Scientist: The binder covers a helical face and neighbouring loops of a YCII-related domain-containing protein from Actinomycetes.

The target, possibly a single domain, is: MKHFVVTLEFTGTSMDQEVSAAQAAFAHRLYNKGALVLAGPFGDGEGGMAVLRCDSLEQAEKLYRDSPVIRSGHATFKVREWKVLLGEI

The starting antibody Fv is: VH: QVQLQQSGPDVVRPGVSVKISCKGSGYTINRAPFHWVKQSHAKSLEWIGVIIVRFNLIKYNQKFKGKAAITVDKSSSTAYLELARLTSEDSAIYYCASETEEDDPEYWGQGTSVTVSS VL: DIVLTQSPATLSVTPGDSVSLSCRASQTVSVALHWYQQKSHESPRLLIKYANELDSGIPSRFSGSGSGTDFTLSINSVETEDFGMYFCQQAFLGNYTFGAGTKLELK

Structure prediction before any mutation:
Amino acid sequence: MKHFVVTLEFTGTSMDQEVSAAQAAFAHRLYNKGALVLAGPFGDGEGGMAVLRCDSLEQAEKLYRDSPVIRSGHATFKVREWKVLLGEI
Amino acid sequence: QVQLQQSGPDVVRPGVSVKISCKGSGYTINRAPFHWVKQSHAKSLEWIGVIIVRFNLIKYNQKFKGKAAITVDKSSSTAYLELARLTSEDSAIYYCASETEEDDPEYWGQGTSVTVSS
Amino acid sequence: DIVLTQSPATLSVTPGDSVSLSCRASQTVSVALHWYQQKSHESPRLLIKYANELDSGIPSRFSGSGSGTDFTLSINSVETEDFGMYFCQQAFLGNYTFGAGTKLELK
């Protein structure tokens, strides 16, 4: 089982409560299904980060492309494999 | 199409263990979260824990740590709940539940009654 | 632990009535709130997930709303098969709890 870091950057368009709630539902669903390890906004408010459990980079990208903030154009994202050398997740 | 079939009722004495089975058909048990829930009476539902075989994850409600053990046999598509050192407070109906595929409904087993009598 | 308080405890109605059931959480659960139906001698059935998403195969007369601490399950035009217990469940950060339920019964 591999780990992937997703970084999100907000595009600057205003996000209404509907998109924000849908994103929260998306994140909680992935967490409860075990695919999401950690997630949260950056302190500067310009984006966020998530850590995923996936089999491949392609799967991780496909999974997060369905994210409400990505699909609605409120954020862009990058995904990179993360090989954990120290710590526990 | 998807079915969760649980083992039949158990009547046991205090202090023993019981192992409840939940056999899944129509899906692969190792890819979806698999939950156990206790119902002591009509108004008392309690989550026991979840196993997600794909991610090698098991999580228990703190209340049930040391009481419950969740395992899965992948070859038979069967999940198990073992309850240790039974007391009358463990008398309940125990359910297994799983959400199997995207767009599929959440599925529940029929329940297994455990009665602990002195 | 997050405590879920459901009200009313019992709701007596005639088929065709529209009703709302309340679930209040002791702290925010964001949108991680589910609604279940349980008829006499049956397993629970998921109706609504994540506050407002209808589960597959659930009739459209059921709907959910809310976020944070206050949530509502609405049934538009109750049918005779709808009588039974209704539970909310929070799924916030993988630590699940249930409310004590609302009994929907024939008046």

Colleague: None of these binders has been made or assayed, so structures and outcomes alike are predictions. Numbering is sequential along each chain, and residues without a heavy-chain or light-chain label are the target's.

Scientist: Heavy-chain Phe55 rests against Met1, Gly34, Ala35 and Arg53. How's binding affected by histidine in its place?

Colleague: Negatively, in the prediction. Histidine keeps only Gly34 and Arg53, and heavy-chain Leu57 loses Arg53. The smaller, more polar ring probably covers this patch less well.

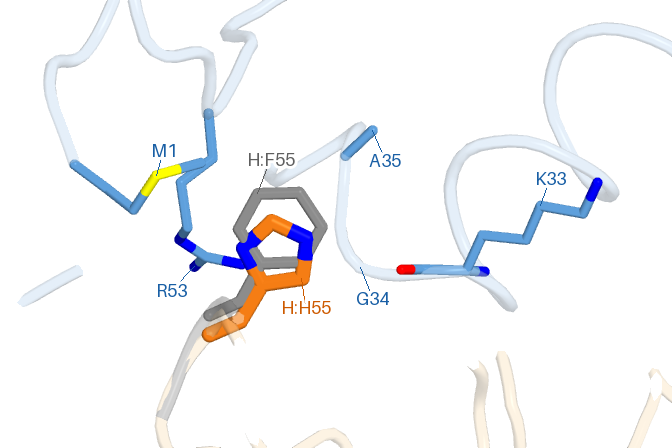
Histidine in place of heavy-chain Phe55 near Gly34 and Arg53, with the old side chain gray, the new orange and target residues blue. Each close-up shows one of several predicted models, with close polar atoms joined by dashes; the text counts only contacts that most of the models share.

Scientist: Would leucine in place of heavy-chain Phe55, with tryptophan in place of light-chain Tyr96, which hydrogen-bonds to Asn32, be considered affinity-maturing?

Colleague: No, predicted affinity erodes sharply. No reliable bound arrangement emerges, so contacts can't apportion the blame.

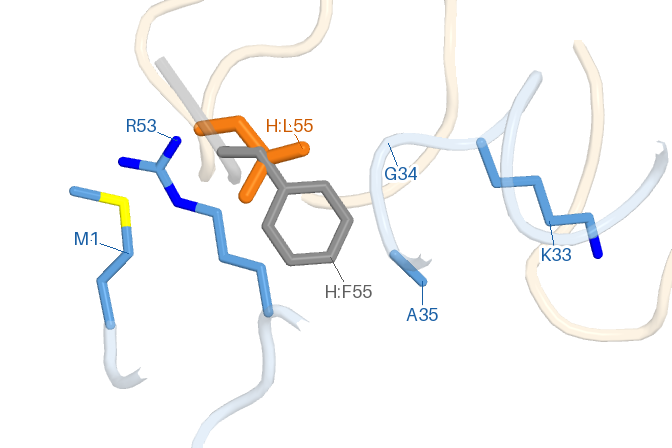
Leucine in place of heavy-chain Phe55, with Met1, Gly34 and Arg53.

Scientist: What does aspartate in place of heavy-chain Glu101, which has no stable contact, do to affinity?

Colleague: It leaves predicted affinity about the same. Aspartate only grazes Lys33, so shortening the acid apparently matters little.

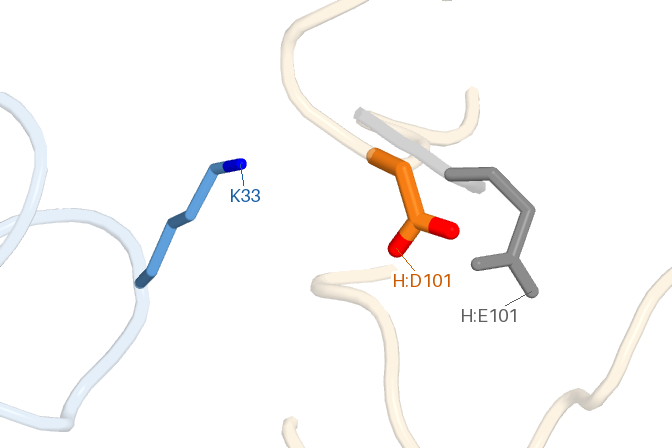
Aspartate in place of heavy-chain Glu101, with Lys33.

Scientist: Heavy-chain Arg54 forms a salt bridge with Asp55. Could lysines in place of both it and heavy-chain Phe55 give a tighter hold?

Colleague: No, a looser hold is expected. The bridge survives, but heavy-chain Lys55 touches only Gly34. Lost aromatic packing is a plausible cause, though the edits come together.

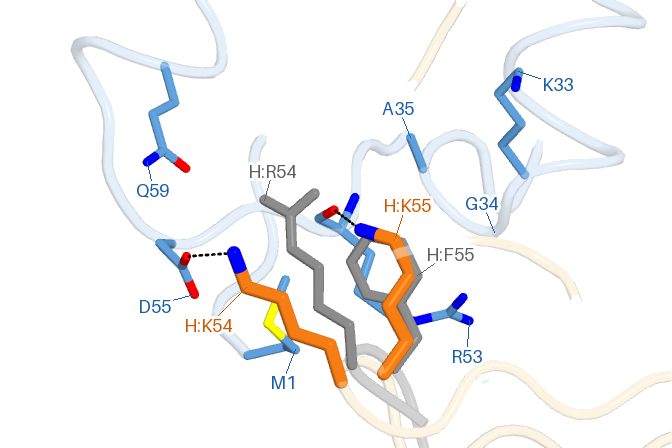
Lysines in place of heavy-chain Arg54 and Phe55, with Gly34, Arg53 and Asp55.

Scientist: Light-chain Ala91 hydrogen-bonds to Asn32 through its backbone. Does serine in its place make a weaker binder?

Colleague: Yes, weaker as modelled. Serine adds a hydrogen bond to Asn32, but light-chain Tyr50 and Gly94 lose theirs. Its hydroxyl may disturb an existing network.

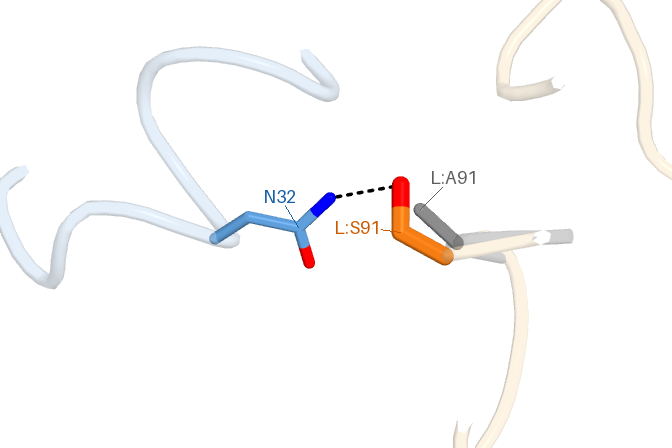
Serine in place of light-chain Ala91, with Asn32.

Scientist: How would binding shift with only leucine in place of heavy-chain Phe55, on that patch around Gly34?

Colleague: It's predicted to weaken. Leucine keeps Met1 and Gly34 but misses Ala35 and Arg53. Heavy-chain Leu57 also loses Arg53, and light-chain Tyr50 and Tyr96 lose their bonds to Asn32. Hydrophobicity without a broad ring seems insufficient.

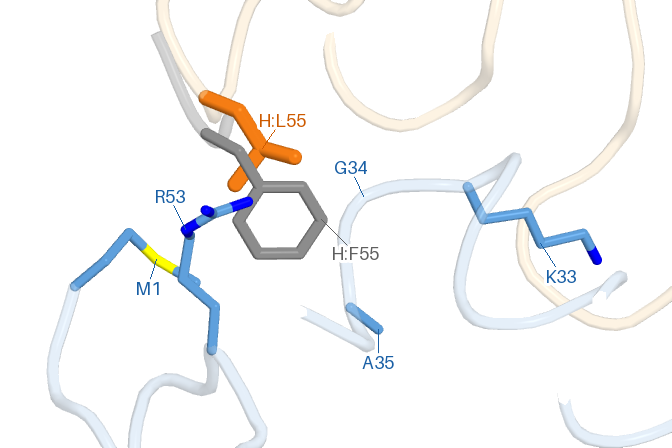
Leucine in place of heavy-chain Phe55, with Met1, Ala35 and Arg53.

Scientist: Light-chain Ser30 grazes Ala24 and His28, light-chain Val31 contacts Ala24 and Ala25, light-chain Phe92 meets His28, and light-chain Gly94's backbone bonds to Asn32. How's binding affected by tyrosine, glycine, glutamate and methionine in their respective places?

Colleague: It isn't, really, in the prediction. Tyrosine lies against Ala24 and His28, glutamate hydrogen-bonds to His28, and methionine touches Asn32. Glycine makes no lasting contact and some packing elsewhere disappears, so gains and losses may cancel.

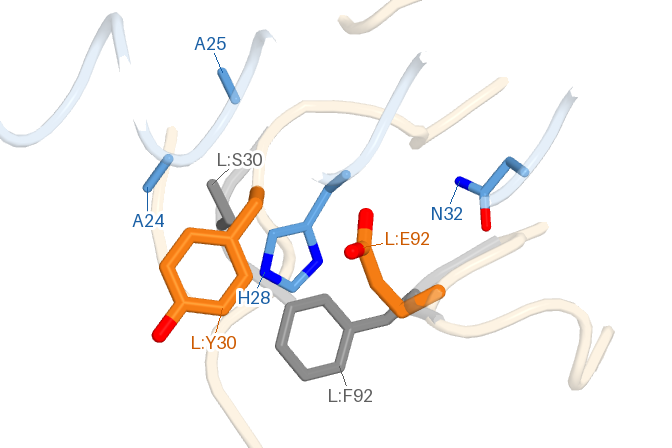
Tyrosine and glutamate in place of light-chain Ser30 and Phe92, with Ala24 and His28, the old binder overlaid on the new pose.

Scientist: Would aspartate alone in place of light-chain Ser30, at the fringe of Ala24 and His28, mature affinity?

Colleague: Yes, predicted affinity improves, and this becomes the working design. Aspartate hydrogen-bonds to His28 and nestles against it. A short carboxylate seems well placed to accept a bond from that ring.

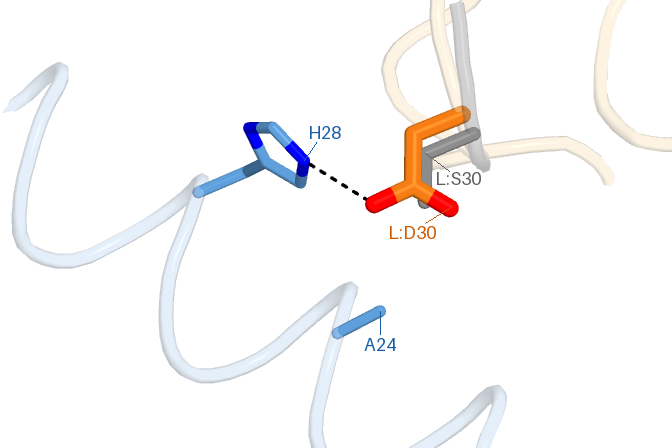
Aspartate in place of light-chain Ser30, with Ala24 and His28.

Scientist: What does glycine in place of light-chain Asp30, His28's new partner, do to affinity?

Colleague: It greatly reduces computed affinity. Glycine has no side chain to engage His28, and its flexibility may also loosen the loop.

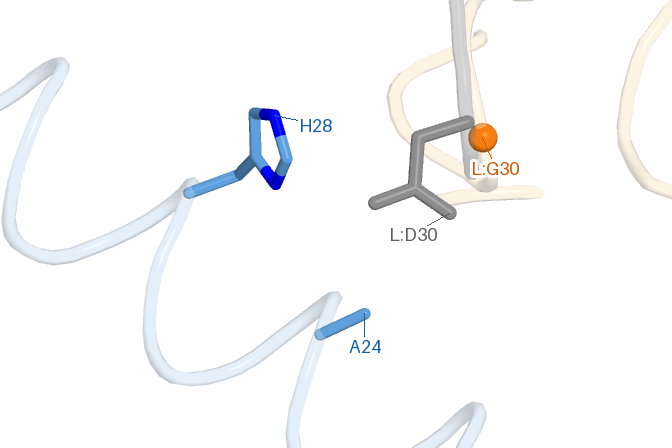
Glycine in place of light-chain Asp30, with Ala24 and His28.

Scientist: Light-chain Tyr50 lies across Ala25, His28 and Arg29 and hydrogen-bonds to Asn32. Could glutamate in its place tighten the hold?

Colleague: No, the modelled hold is far looser. Glutamate keeps Ala25 and Arg29 but loses His28 and Asn32. A negative charge near arginine apparently can't replace tyrosine's breadth and reach.

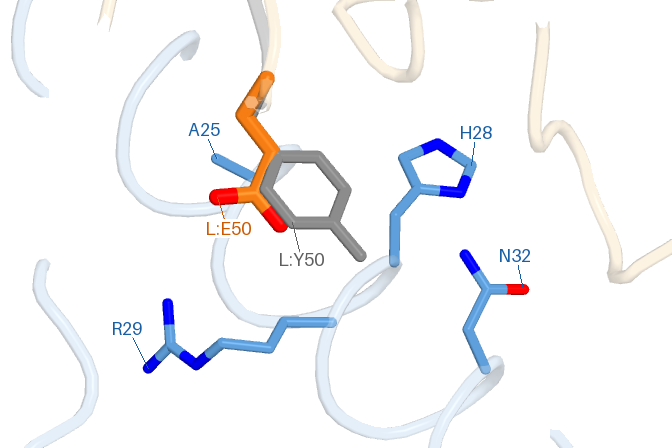
Glutamate in place of light-chain Tyr50, with Ala25, His28, Arg29 and Asn32.

Scientist: Take aspartates in place of heavy-chain Glu101 and Glu102, both without stable contacts; glutamine in place of light-chain Glu53, which salt-bridges Arg29; and asparagine in place of light-chain Gly94, now just brushing Tyr31 and Asn32. Is that variant weaker?

Colleague: No, it's predicted to be stronger, and all four edits join the working design. Asparagine packs against Tyr31 and Asn32, with a backbone bond to Asn32, and heavy-chain Phe55 gains Lys33. Glutamine gives up the bridge and only skims Ala25. The added packing may outweigh that loss, but no single edit can take credit.

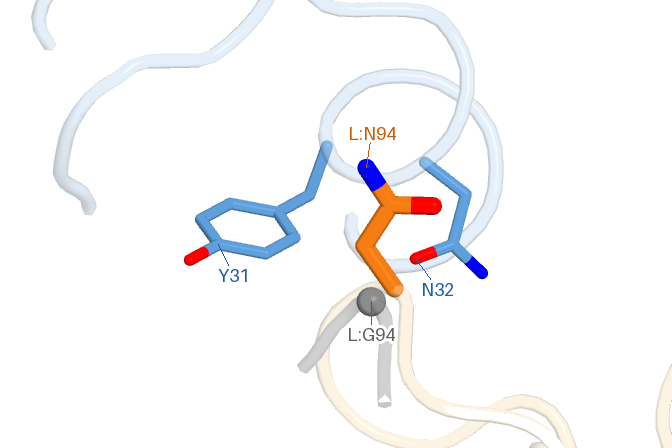
Asparagine in place of light-chain Gly94, with Tyr31 and Asn32.

Scientist: Heavy-chain Arg54 now touches Met1, bridges to Asp55 and hydrogen-bonds to Gln59. How would binding shift with proline in its place?

Colleague: It's expected to weaken. Proline merely brushes Met1, and probably suffers from lacking arginine's charge and length.

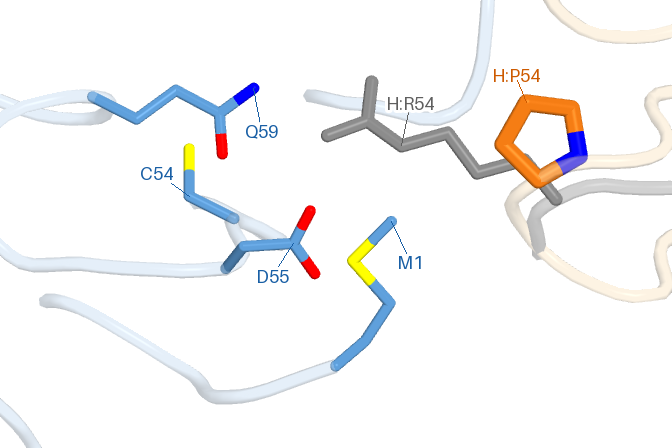
Proline in place of heavy-chain Arg54, with Met1, Asp55 and Gln59.

Scientist: How's binding affected by proline in place of light-chain Asp30, which bonds to His28?

Colleague: Very negatively, by prediction. Proline makes no stable contact, and packing elsewhere on Tyr31 and Lys33 slips. As with glycine, losing His28 is a likely cause.

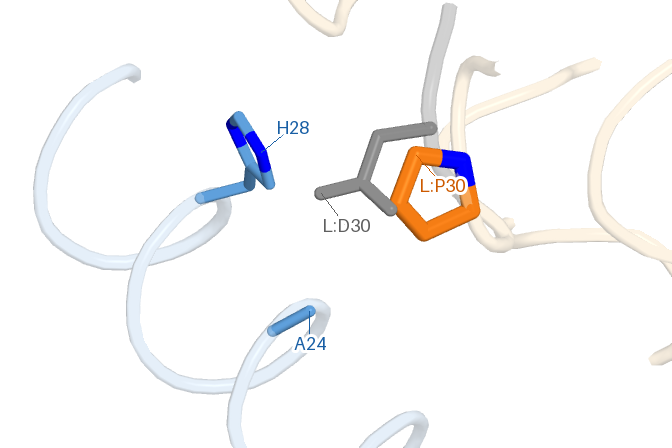
Proline in place of light-chain Asp30, with Ala24 and His28.

Scientist: Consider valine and glutamine in place of heavy-chain Arg54 and Phe55, which cover the patch around Met1, plus glutamate and isoleucine in place of light-chain Asp30 and Val31, which cover His28, Ala24 and Ala25. Is that affinity-maturing?

Colleague: No, predicted affinity falls steeply, with no trustworthy pose to inspect. Disturbing both patches at once may be too much.

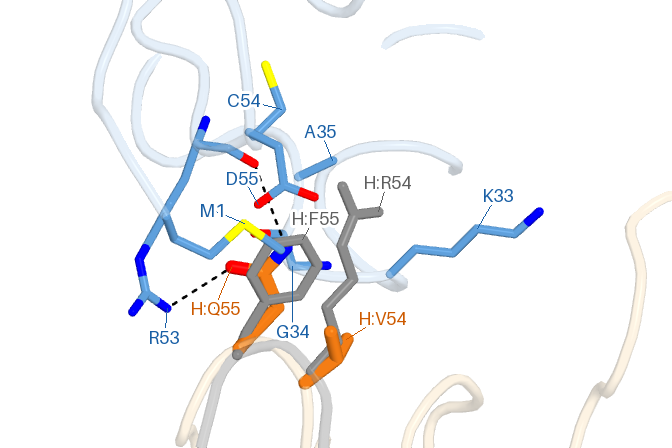
Valine and glutamine in place of heavy-chain Arg54 and Phe55, with Met1, Arg53 and Asp55.

Scientist: What happens to affinity with threonine in place of heavy-chain Arg54, Asp55's partner, and aspartate in place of light-chain Phe92, which leans on His28?

Colleague: Computed affinity drops. Threonine has no lasting contact and aspartate only grazes Tyr31 and Asn32. Light-chain Leu93 gains Asn32, apparently too little to offset the lost bridge and ring packing.

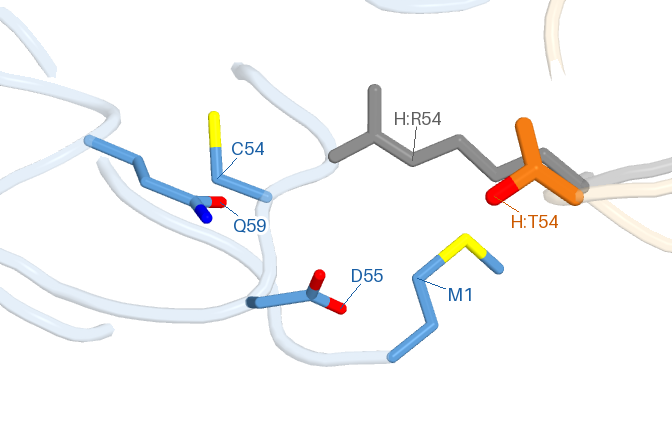
Threonine in place of heavy-chain Arg54, with Met1, Asp55 and Gln59.

Scientist: Could isoleucine in place of heavy-chain Pro33 and tyrosine in place of heavy-chain Phe55, both currently touching Lys33, tighten the hold?

Colleague: No, the predicted hold stays similar, so neither is kept. Isoleucine still meets Lys33. Tyrosine loses it but retains the ring's other contacts and hydrogen-bonds to Arg53's backbone, suggesting a near-even exchange.

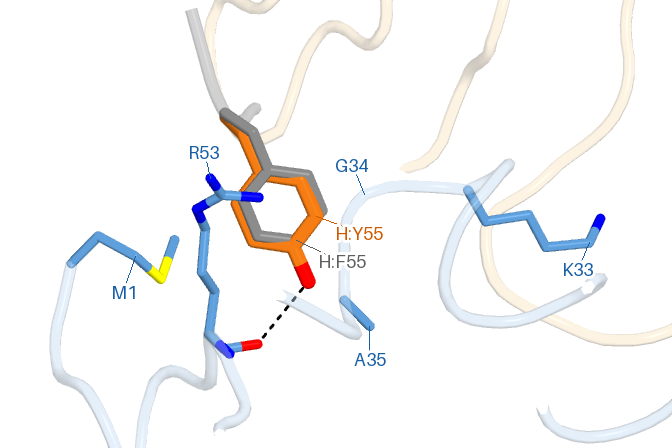
Tyrosine in place of heavy-chain Phe55, with Met1, Gly34 and Arg53.

Scientist: Now take histidine in place of heavy-chain Phe55, on the Gly34 patch; aspartate in place of heavy-chain Pro105, without stable contact; serine in place of light-chain Asp30, on His28; and arginine in place of light-chain Asn94, on Tyr31 and Asn32. Is this variant weaker?

Colleague: Yes, weaker as modelled. Arginine adds hydrogen bonds to Tyr31, and heavy-chain Asp104 bridges to Arg29. But histidine, despite bonding to Gly34's backbone, loses Met1, Lys33 and Ala35, and serine lacks the His28 bond. Those losses plausibly dominate.

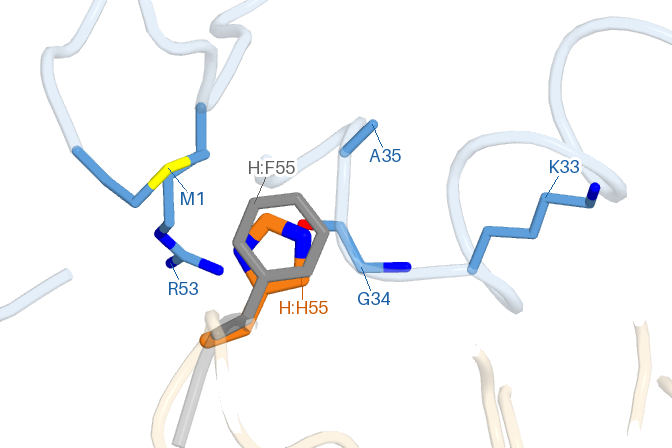
Histidine in place of heavy-chain Phe55, with Met1, Gly34 and Arg53.

Scientist: How would binding shift with isoleucine in place of heavy-chain Leu57, which now skims Gly34 and Arg53, and glutamine in place of light-chain Asn95, which has no lasting contact?

Colleague: It's predicted to strengthen, and both edits are kept. Contacts at both positions are essentially unchanged, so they don't explain the gain.

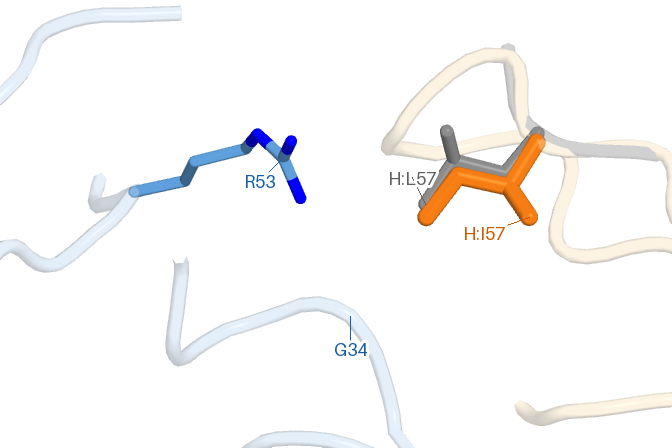
Isoleucine in place of heavy-chain Leu57, with Gly34 and Arg53.

Scientist: Which design comes out best overall?

Colleague: That variant, predicted to bind far better than the start, with a confidently modelled interface. It carries heavy-chain Ile57, Asp101 and Asp102, and light-chain Asp30, Gln53, Asn94 and Gln95.

Its sequence is: VH: QVQLQQSGPDVVRPGVSVKISCKGSGYTINRAPFHWVKQSHAKSLEWIGVIIVRFNIIKYNQKFKGKAAITVDKSSSTAYLELARLTSEDSAIYYCASETDDDDPEYWGQGTSVTVSS VL: DIVLTQSPATLSVTPGDSVSLSCRASQTVDVALHWYQQKSHESPRLLIKYANQLDSGIPSRFSGSGSGTDFTLSINSVETEDFGMYFCQQAFLNQYTFGAGTKLELK

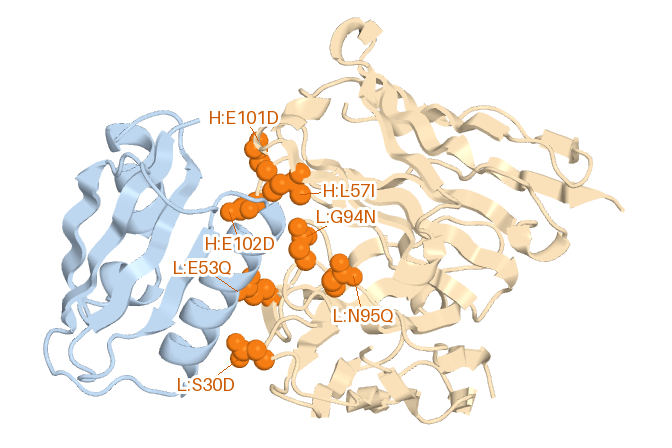
The final complex, with the target pale blue, the binder pale orange and side chains that differ from the start as orange spheres.

Scientist: So what does this target want from a binder?

Colleague: Along the helix, the predictions favor light-chain Asp30 as a short hydrogen-bond acceptor for His28, and light-chain Tyr50 as an aromatic spanning Ala25 to Asn32. Light-chain Phe92 meets His28, light-chain Asn94 meets Tyr31 and Asn32, and in the final model heavy-chain Asp102 bridges to Arg29 and Lys33, though none of their contributions is isolated.

On the neighbouring patch, they favor a long positive side chain, heavy-chain Arg54, reaching Asp55, beside a broad ring, heavy-chain Phe55 or possibly tyrosine, covering Met1, Gly34, Ala35 and Arg53.

They disfavor histidine or leucine in place of that ring, proline in place of that arginine, glycine or proline in place of light-chain Asp30, and glutamate in place of light-chain Tyr50. They also prefer light-chain Ala91 to serine, whose extra hydrogen bond to Asn32 appears to come at its neighbours' expense.